Stepwise changes to a nanobody designed against a Helicobacter pylori protein

The target was the ulcer-associated gene restriction endonuclease of Helicobacter pylori, possibly a single domain of it.

Target sequence: MRLVVWRWVYHNLYFRRFIMAVVIKVVNGKIQEYENGIHKRTYGSNIVAADTDGHIVAAVTAKGRIEEYENGIHKRTYGSNIVAADTDGHIVAAVTAKGRIEEYENGIHKRTYGSNAVNVQVSGGVVAVTTSKGKVEEYKNGIHKRTY

Starting nanobody, numbered sequentially like the target: QVQLQESGGGLVQAGGSLRLSCAASERLDLGYVVGWFRQGPGKEREFAAAILLALNPTYYADSVKGRFTISRDNDKNTVYLQMNSLKPDDTAVYYCAANEYSKGFNFLKPEDYAYWGQGTQVTVSS

The two are predicted to dock like this:
Amino acid sequence: MRLVVWRWVYHNLYFRRFIMAVVIKVVNGKIQEYENGIHKRTYGSNIVAADTDGHIVAAVTAKGRIEEYENGIHKRTYGSNIVAADTDGHIVAAVTAKGRIEEYENGIHKRTYGSNAVNVQVSGGVVAVTTSKGKVEEYKNGIHKRTY
Amino acid sequence: QVQLQESGGGLVQAGGSLRLSCAASERLDLGYVVGWFRQGPGKEREFAAAILLALNPTYYADSVKGRFTISRDNDKNTVYLQMNSLKPDDTAVYYCAANEYSKGFNFLKPEDYAYWGQGTQVTVSS
Repeated sequence: MRLVVWRWVYHNLYFRRFIMAVVIKVVNGKIQEYENGIHKRTYGSNIVAADTDGHIVAAVTAKGRIEEYENGIHKRTYGSNIVAADTDGHIVAAVTAKGRIEEYENGIHKRTYGSNAVNVQVSGGVVAVTTSKGKVEEYKNGIHKRTY
Repeated sequence: QVQLQESGGGLVQAGGSLRLSCAASERLDLGYVVGWFRQGPGKEREFAAAILLALNPTYYADSVKGRFTISRDNDKNTVYLQMNSLKPDDTAVYYCAANEYSKGFNFLKPEDYAYWGQGTQVTVSS
């Protein structure tokens, strides 16, 4: 099982799901949102990267801000010097240009941690940080859990 | 389709400097990362430096940190690698690579890059 177009892994052995595959891509500084291969909406400006949990979109602007969208509607803007971000729908974890992780809930900064961070993935409250030394560091609620 | 072309390689004596250029066939989106990799004789291709085009943060392998500087010129679609204080161990074919900086992308890994130049030889004599 590999979710080539999904950011999150879904797995449920008890029933086959008719889950609408929500895919976003960034084209010419805008977010293009698709459901099951059908274009639904285009929004945002000056976007350089974006990720989604299938509902909330966390986007990074060229000026290093996080913009959160829901159903194509801008909800909030926050953060500074951000180069990457991901969301599980509950938290947003962001990588700063200085290699730290900043964690937010509803646009409110909760904690800063990590070092040498270059990328981030979030699933189920677990923040997986890719470092410039080629390691992955996992955190939950800002507490280091493992490195591999 | 992005095409990358390296230039600026050559023969240089230890302690010398070279500036490599990586020219892209088209303007790269700010969502891209550009990396430099090198492959010395009998060695595997290894990471040297990278720059994210948004905000221009830079990253270096420990073996080159403080001696190499990666930079870009957006007007010329070109990324540079300034190499100072060169050592014989820096002798390698240097490759420019590029990719979209997406979720899960690891800029240290050559296999994560979709676009590659053909390489330029750098030879550092003692």

All structures and effects on binding were computed, not measured.

Step 1 tested Tyr101Val with Ser102Ala in the binder's CDR3, and the predicted effect was detrimental. Tyr101 had hydrogen-bonded to the backbone of target Val118 and lain against target Asn119, to which Ser102 made a backbone hydrogen bond. The variant could not be placed reliably, leaving the cause uncertain and the starting design as the current lead.

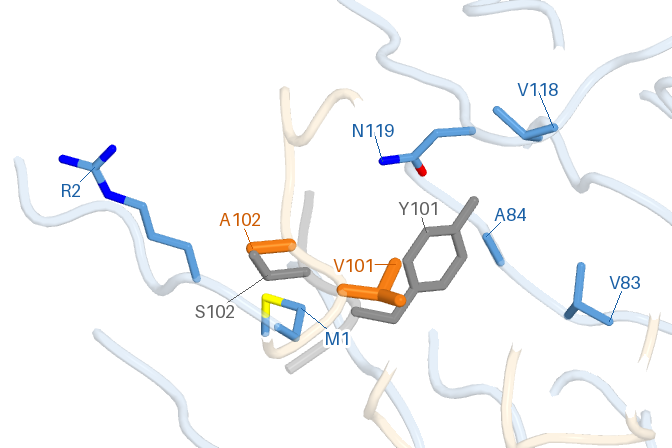
Tyr101Val and Ser102Ala near target Val118 and Asn119, with old side chains gray, new ones orange and target residues blue. Throughout, dashed lines are the polar contacts of just the one model drawn; only those that persist from model to model count as bonds in the text.

In step 2, the Leu52Val and Lys103Arg variant was expected to keep about the same affinity and was not adopted. The shorter Val52 in CDR2 lost its hold on target Val83. Arg103 in CDR3 retained lysine's salt bridge to target Asp86, adding another to Asp51 and a hydrogen bond to the Val122 backbone. Loss and gain may have cancelled.

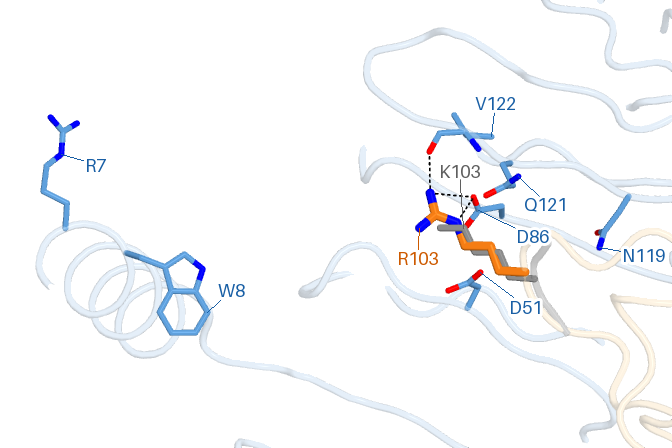
Lys103Arg with target Asp51, Asp86, Gln121 and Val122.

Step 3, Gly31His with Phe107Trp, was predicted to leave a poorer binder. Gly31 in CDR1 had grazed target Val48, and Phe107 in CDR3 had rested on target Val118. Both swaps added bulk, but without a dependable pose, crowding remained only a guess.

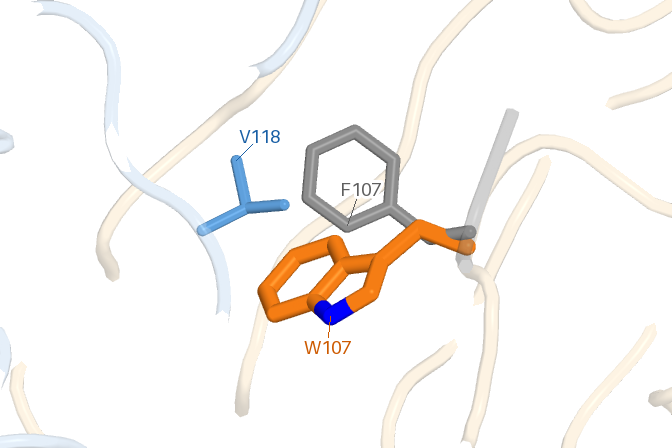
Phe107Trp beside target Val118.

Introducing Leu30Asp in step 4 brought a decline in modelled binding. Leu30 in CDR1 had lightly touched target Val48 and Ala62. A carboxylate may have been ill suited to these nonpolar neighbours, although the variant's position was uncertain.

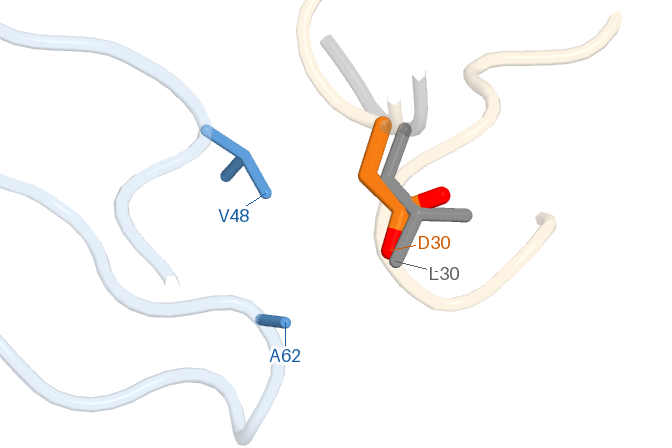
Leu30Asp near target Val48 and Ala62.

In step 5, the Leu55Phe and Tyr101Asp form performed far worse than the current lead in the predictions. Leu55 in CDR2 had nestled against target Lys63, Gly64 and Asn81. The swaps enlarged that side chain and replaced the ring at 101 with a charge. No trustworthy pose emerged to explain the loss.

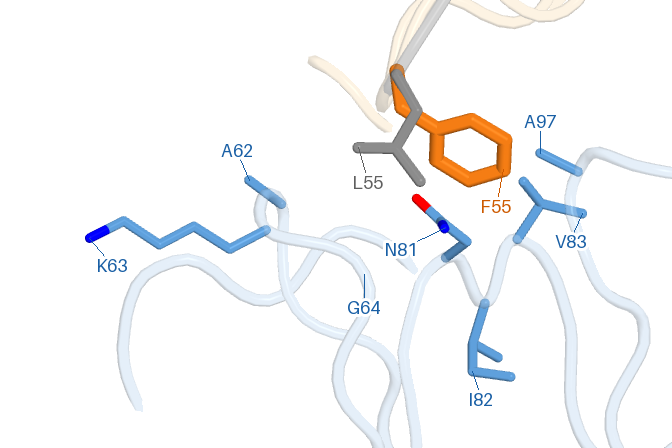
Leu55Phe, with the variant laid onto the earlier design's pose, near target Lys63, Gly64 and Asn81.

Step 6 tested Leu52Arg with Phe107Pro, and the predicted effect was beneficial. Arg52 lay against target Val83 as leucine had, and also hydrogen-bonded to its backbone, a plausible advantage of a long side chain with a polar tip. Pro107 preserved the contact with target Val118. Binder Leu55 traded target Lys63 for Val83, while binder Tyr101 gained contact with target Ala84 and a hydrogen bond to Asn119. Neither swap could be credited alone, and both entered the current lead.

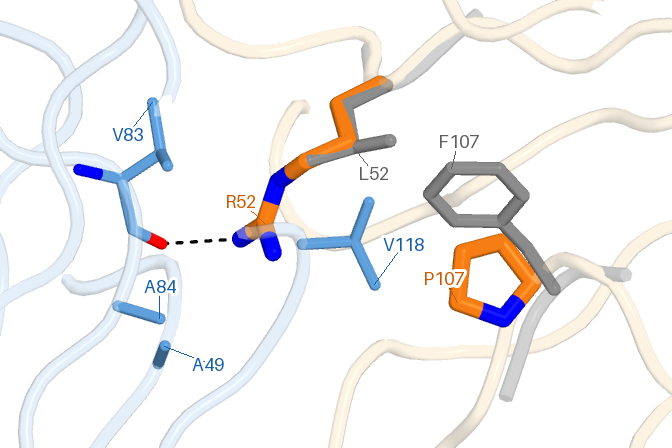
Leu52Arg and Phe107Pro with target Val83, Ala84 and Val118.

In step 7, the Tyr101Phe variant was expected to gain a great deal of affinity, and it became the current lead. The ring still sat against target Ala49, Ala84 and Asn119, although the hydrogen bond to Asn119 was gone. Burying a hydroxyl beside the two alanines may have cost more than that bond repaid. Binder Tyr59 also gained contact with target Ser132.

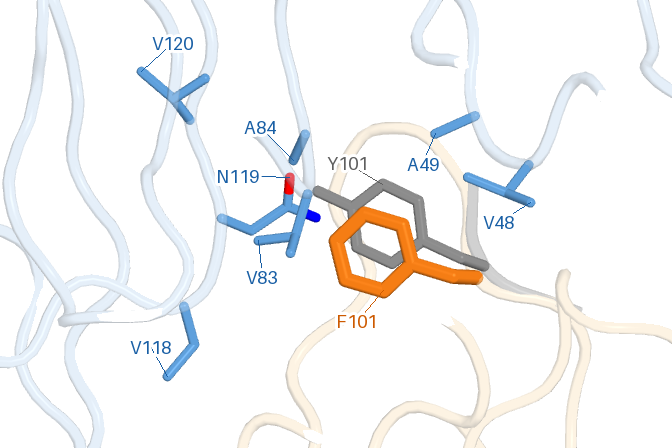
Tyr101Phe among target Ala49, Ala84 and Asn119.

Step 8, Leu30Phe with Gly31Ile, was predicted to leave a much poorer binder. Light touches became firm ones, with Phe30 against target Asn46, Val48 and Ala62, and Ile31 against Val48. However, binder Pro57 lost target Ala97, suggesting that extra bulk in CDR1 disturbed the seating of CDR2.

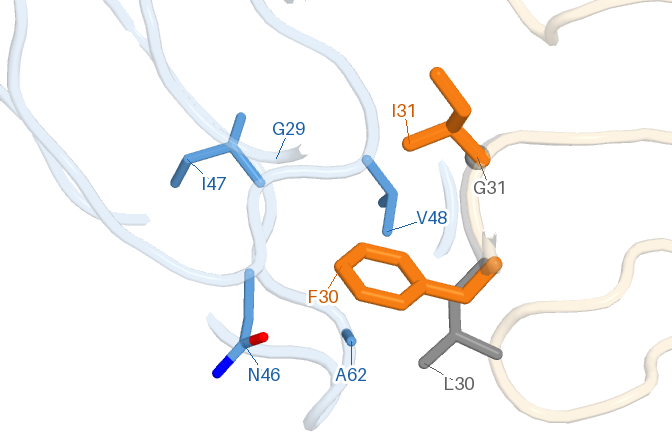
Leu30Phe and Gly31Ile with target Asn46, Val48 and Ala62.

Introducing Leu30Val and Leu108Tyr in step 9 brought a steep decline in modelled binding. Val30 settled on target Val48, Tyr108 in CDR3 kept leucine's contact with target Ser132, and binder Asp29 gained a hydrogen bond to the backbone of target Asn28. The damage may have lain in CDR2, where Leu55 lost target Asn81 and Val83, and Pro57 lost target Ala97.

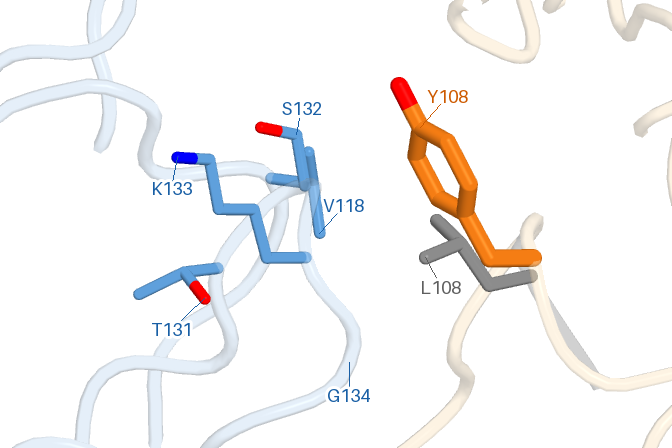
Leu108Tyr beside target Ser132 and Lys133.

In step 10, the Gly104His form performed on a par with the current lead in the predictions and was set aside. Gly104 in CDR3 had skimmed target Asn119 and Gln121, whereas histidine leaned on Gln121 and hydrogen-bonded to it. Competition from water may have made that bond worth little.

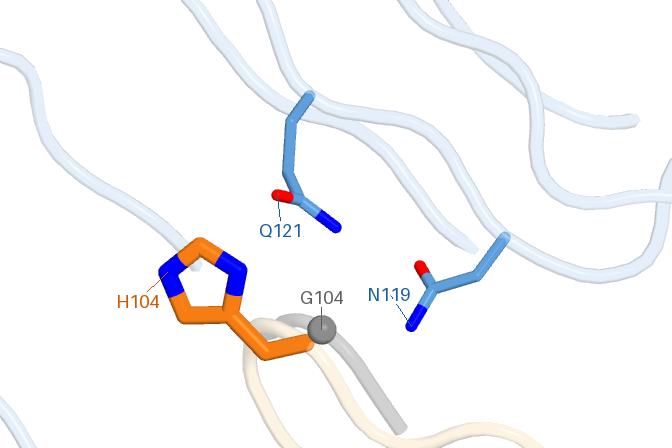
Gly104His with target Asn119 and Gln121.

Step 11 tested Pro107Leu, and the predicted effect was inconsequential. Either side chain covered target Val118, which suggested that nonpolar contact mattered more than proline's rigidity. Binder Pro57 and Tyr59 lost target Val83 and Ser132, respectively, at no evident cost. Proline was retained.

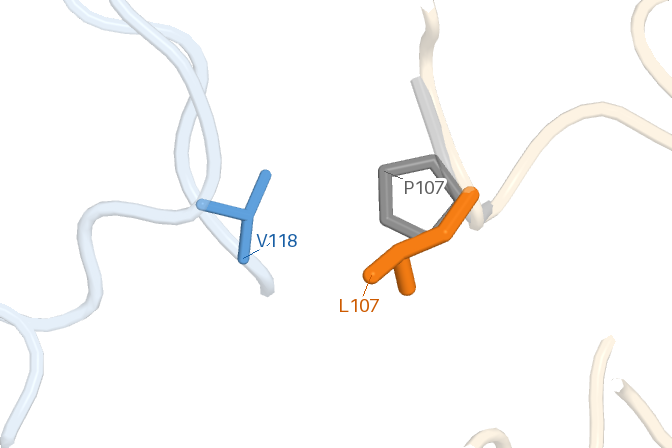
Pro107Leu beside target Val118.

In step 12, the Gly31Arg and Leu55Ile variant was expected to lose much affinity. Arg31 reached target Val26 and Val48 and hydrogen-bonded to the Val26 backbone. Ile55, however, gave up leucine's packing on target Asn81 and Val83, and binder Pro57 and Tyr59 also shed contacts. Isoleucine branches closer to the backbone and may have fitted poorly, though Arg31 could also have contributed.

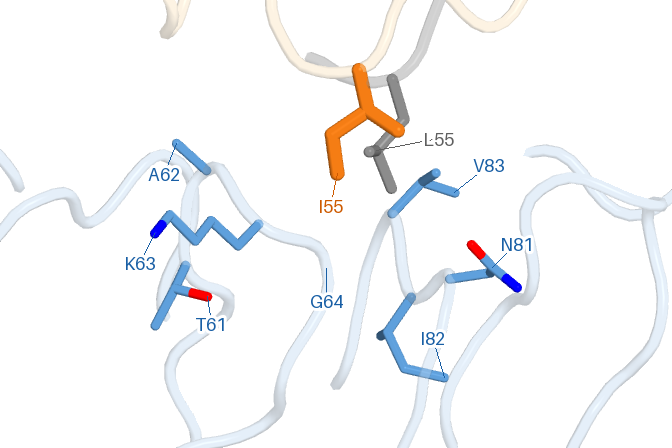
Leu55Ile near target Ala62, Gly64, Asn81 and Val83.

Step 13, Tyr59Trp, was predicted to leave a much poorer binder. Tyr59 in CDR2 had spanned target Val118 and Ser132, while tryptophan met only Val118. The larger ring system perhaps fitted this surface less well.

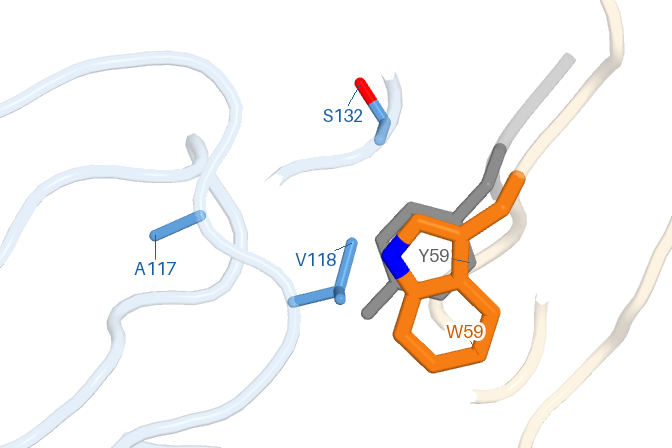
Tyr59Trp with target Val118 and Ser132.

Introducing Ser102Ile and Lys103Val in step 14 brought a large decline in modelled binding. Ile102 lost serine's backbone hydrogen bond to target Asn119. Val103 still touched target Asp51 but, being short and uncharged, forfeited the contact with Gln121 and the salt bridges that lysine made in the current lead to Asp51 and Asp86. Either loss could have been responsible.

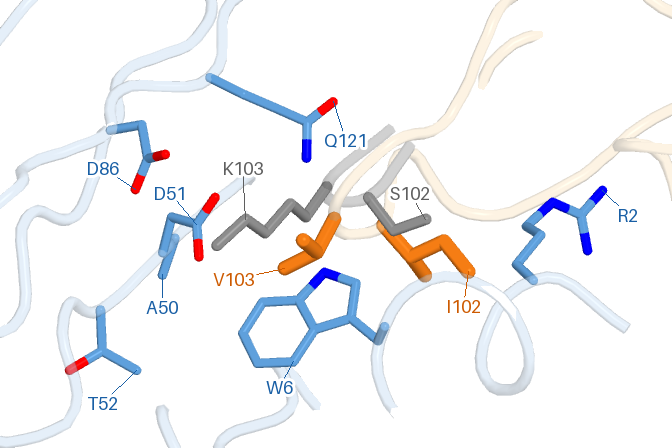
Ser102Ile and Lys103Val near target Asp51, Asp86 and Gln121.

In step 15, the Gly31Glu and Leu108Thr form performed worse than the current lead in the predictions. Glu31 pressed on target Val48, and Thr108 stayed against target Ser132. The contacts offered no clear explanation, though a charge beside valine or a smaller nonpolar surface at 108 might have been costly.

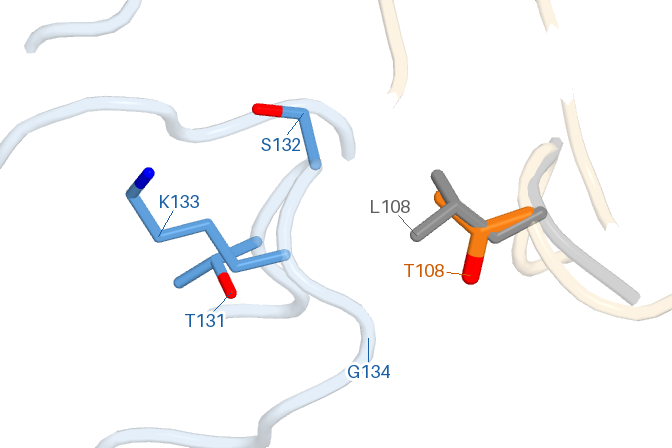
Leu108Thr beside target Ser132 and Lys133.

Step 16 tested Gly31Met with Arg52Phe, and the predicted effect was strongly detrimental. Met31 found no stable partner. Phe52 lost both the packing and the hydrogen bond at target Val83 and only brushed Val118. That loss probably contributed, and a new hydrogen bond from binder Tyr59 to the backbone of target Ala117 did not compensate.

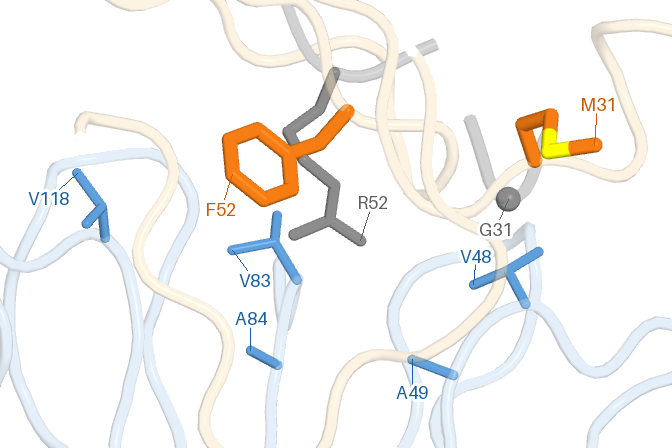
Gly31Met and Arg52Phe near target Val48, Val83 and Val118.

In step 17, the Gly31Ala and Glu100Gln variant was expected to gain affinity, and it became the current lead. Alanine's methyl group turned a glancing touch on target Val48 into packing with little added bulk. Gln100 in CDR3 remained at the fringe of target Val26, now without a charge. Either swap, or both, may have helped.

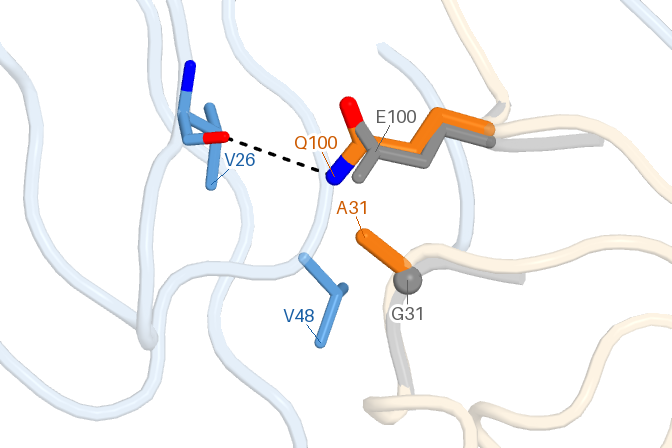
Gly31Ala and Glu100Gln with target Val26 and Val48.

Step 18, Tyr59Leu, was predicted to leave a much poorer binder. Leucine still touched target Val118 and Ser132, so the contacts did not explain the drop. Together with the tryptophan result, it suggested a preference for tyrosine's particular shape or hydroxyl.

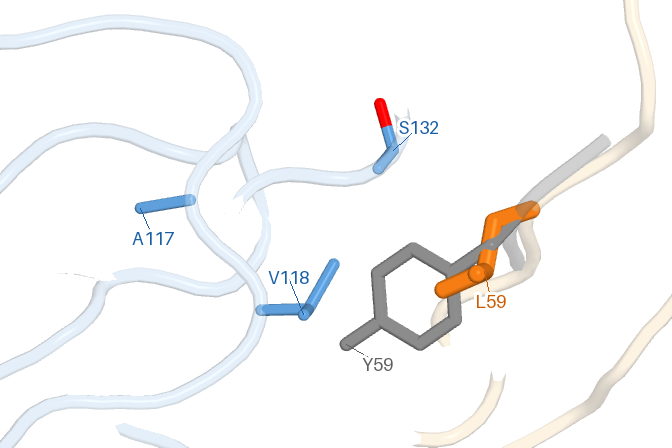
Tyr59Leu with target Val118 and Ser132.

The best design overall came from step 17 and carried Gly31Ala, Leu52Arg, Glu100Gln, Tyr101Phe and Phe107Pro. Its interface was modelled with confidence, and it was predicted to bind far better than the starting nanobody.

Final sequence: QVQLQESGGGLVQAGGSLRLSCAASERLDLAYVVGWFRQGPGKEREFAAAIRLALNPTYYADSVKGRFTISRDNDKNTVYLQMNSLKPDDTAVYYCAANQFSKGFNPLKPEDYAYWGQGTQVTVSS

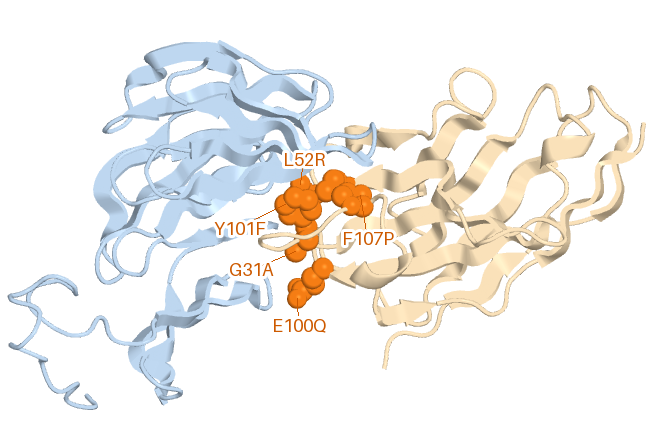
The final complex, with the target pale blue, the binder pale orange and side chains that differ from the start as orange spheres.

The predictions favored a binder that covered the nonpolar side chains of the target's strands and hydrogen-bonded to nearby groups. The clearest preferences, each from single swaps, were for phenylalanine at binder position 101, against target Ala49 and Ala84, and tyrosine at 59, across target Val118 and Ser132. Paired swaps supported Arg52 at the backbone of target Val83, Leu55 against target Asn81 and Val83, and a positive side chain at 103 facing target Asp51 and Asp86. Proline or leucine served at 107. Binder Ser102 and Phe105 kept backbone hydrogen bonds to target Asn119, Leu108 stayed on target Ser132, and the untested framework Asp62 paired with target Lys133.

The predictions disfavored aspartate at binder position 30 and tryptophan or leucine at 59. Every variant with more than alanine at 31 also fared worse, although each carried a second swap. Added contacts in CDR1 did not pay when CDR2 lost its own.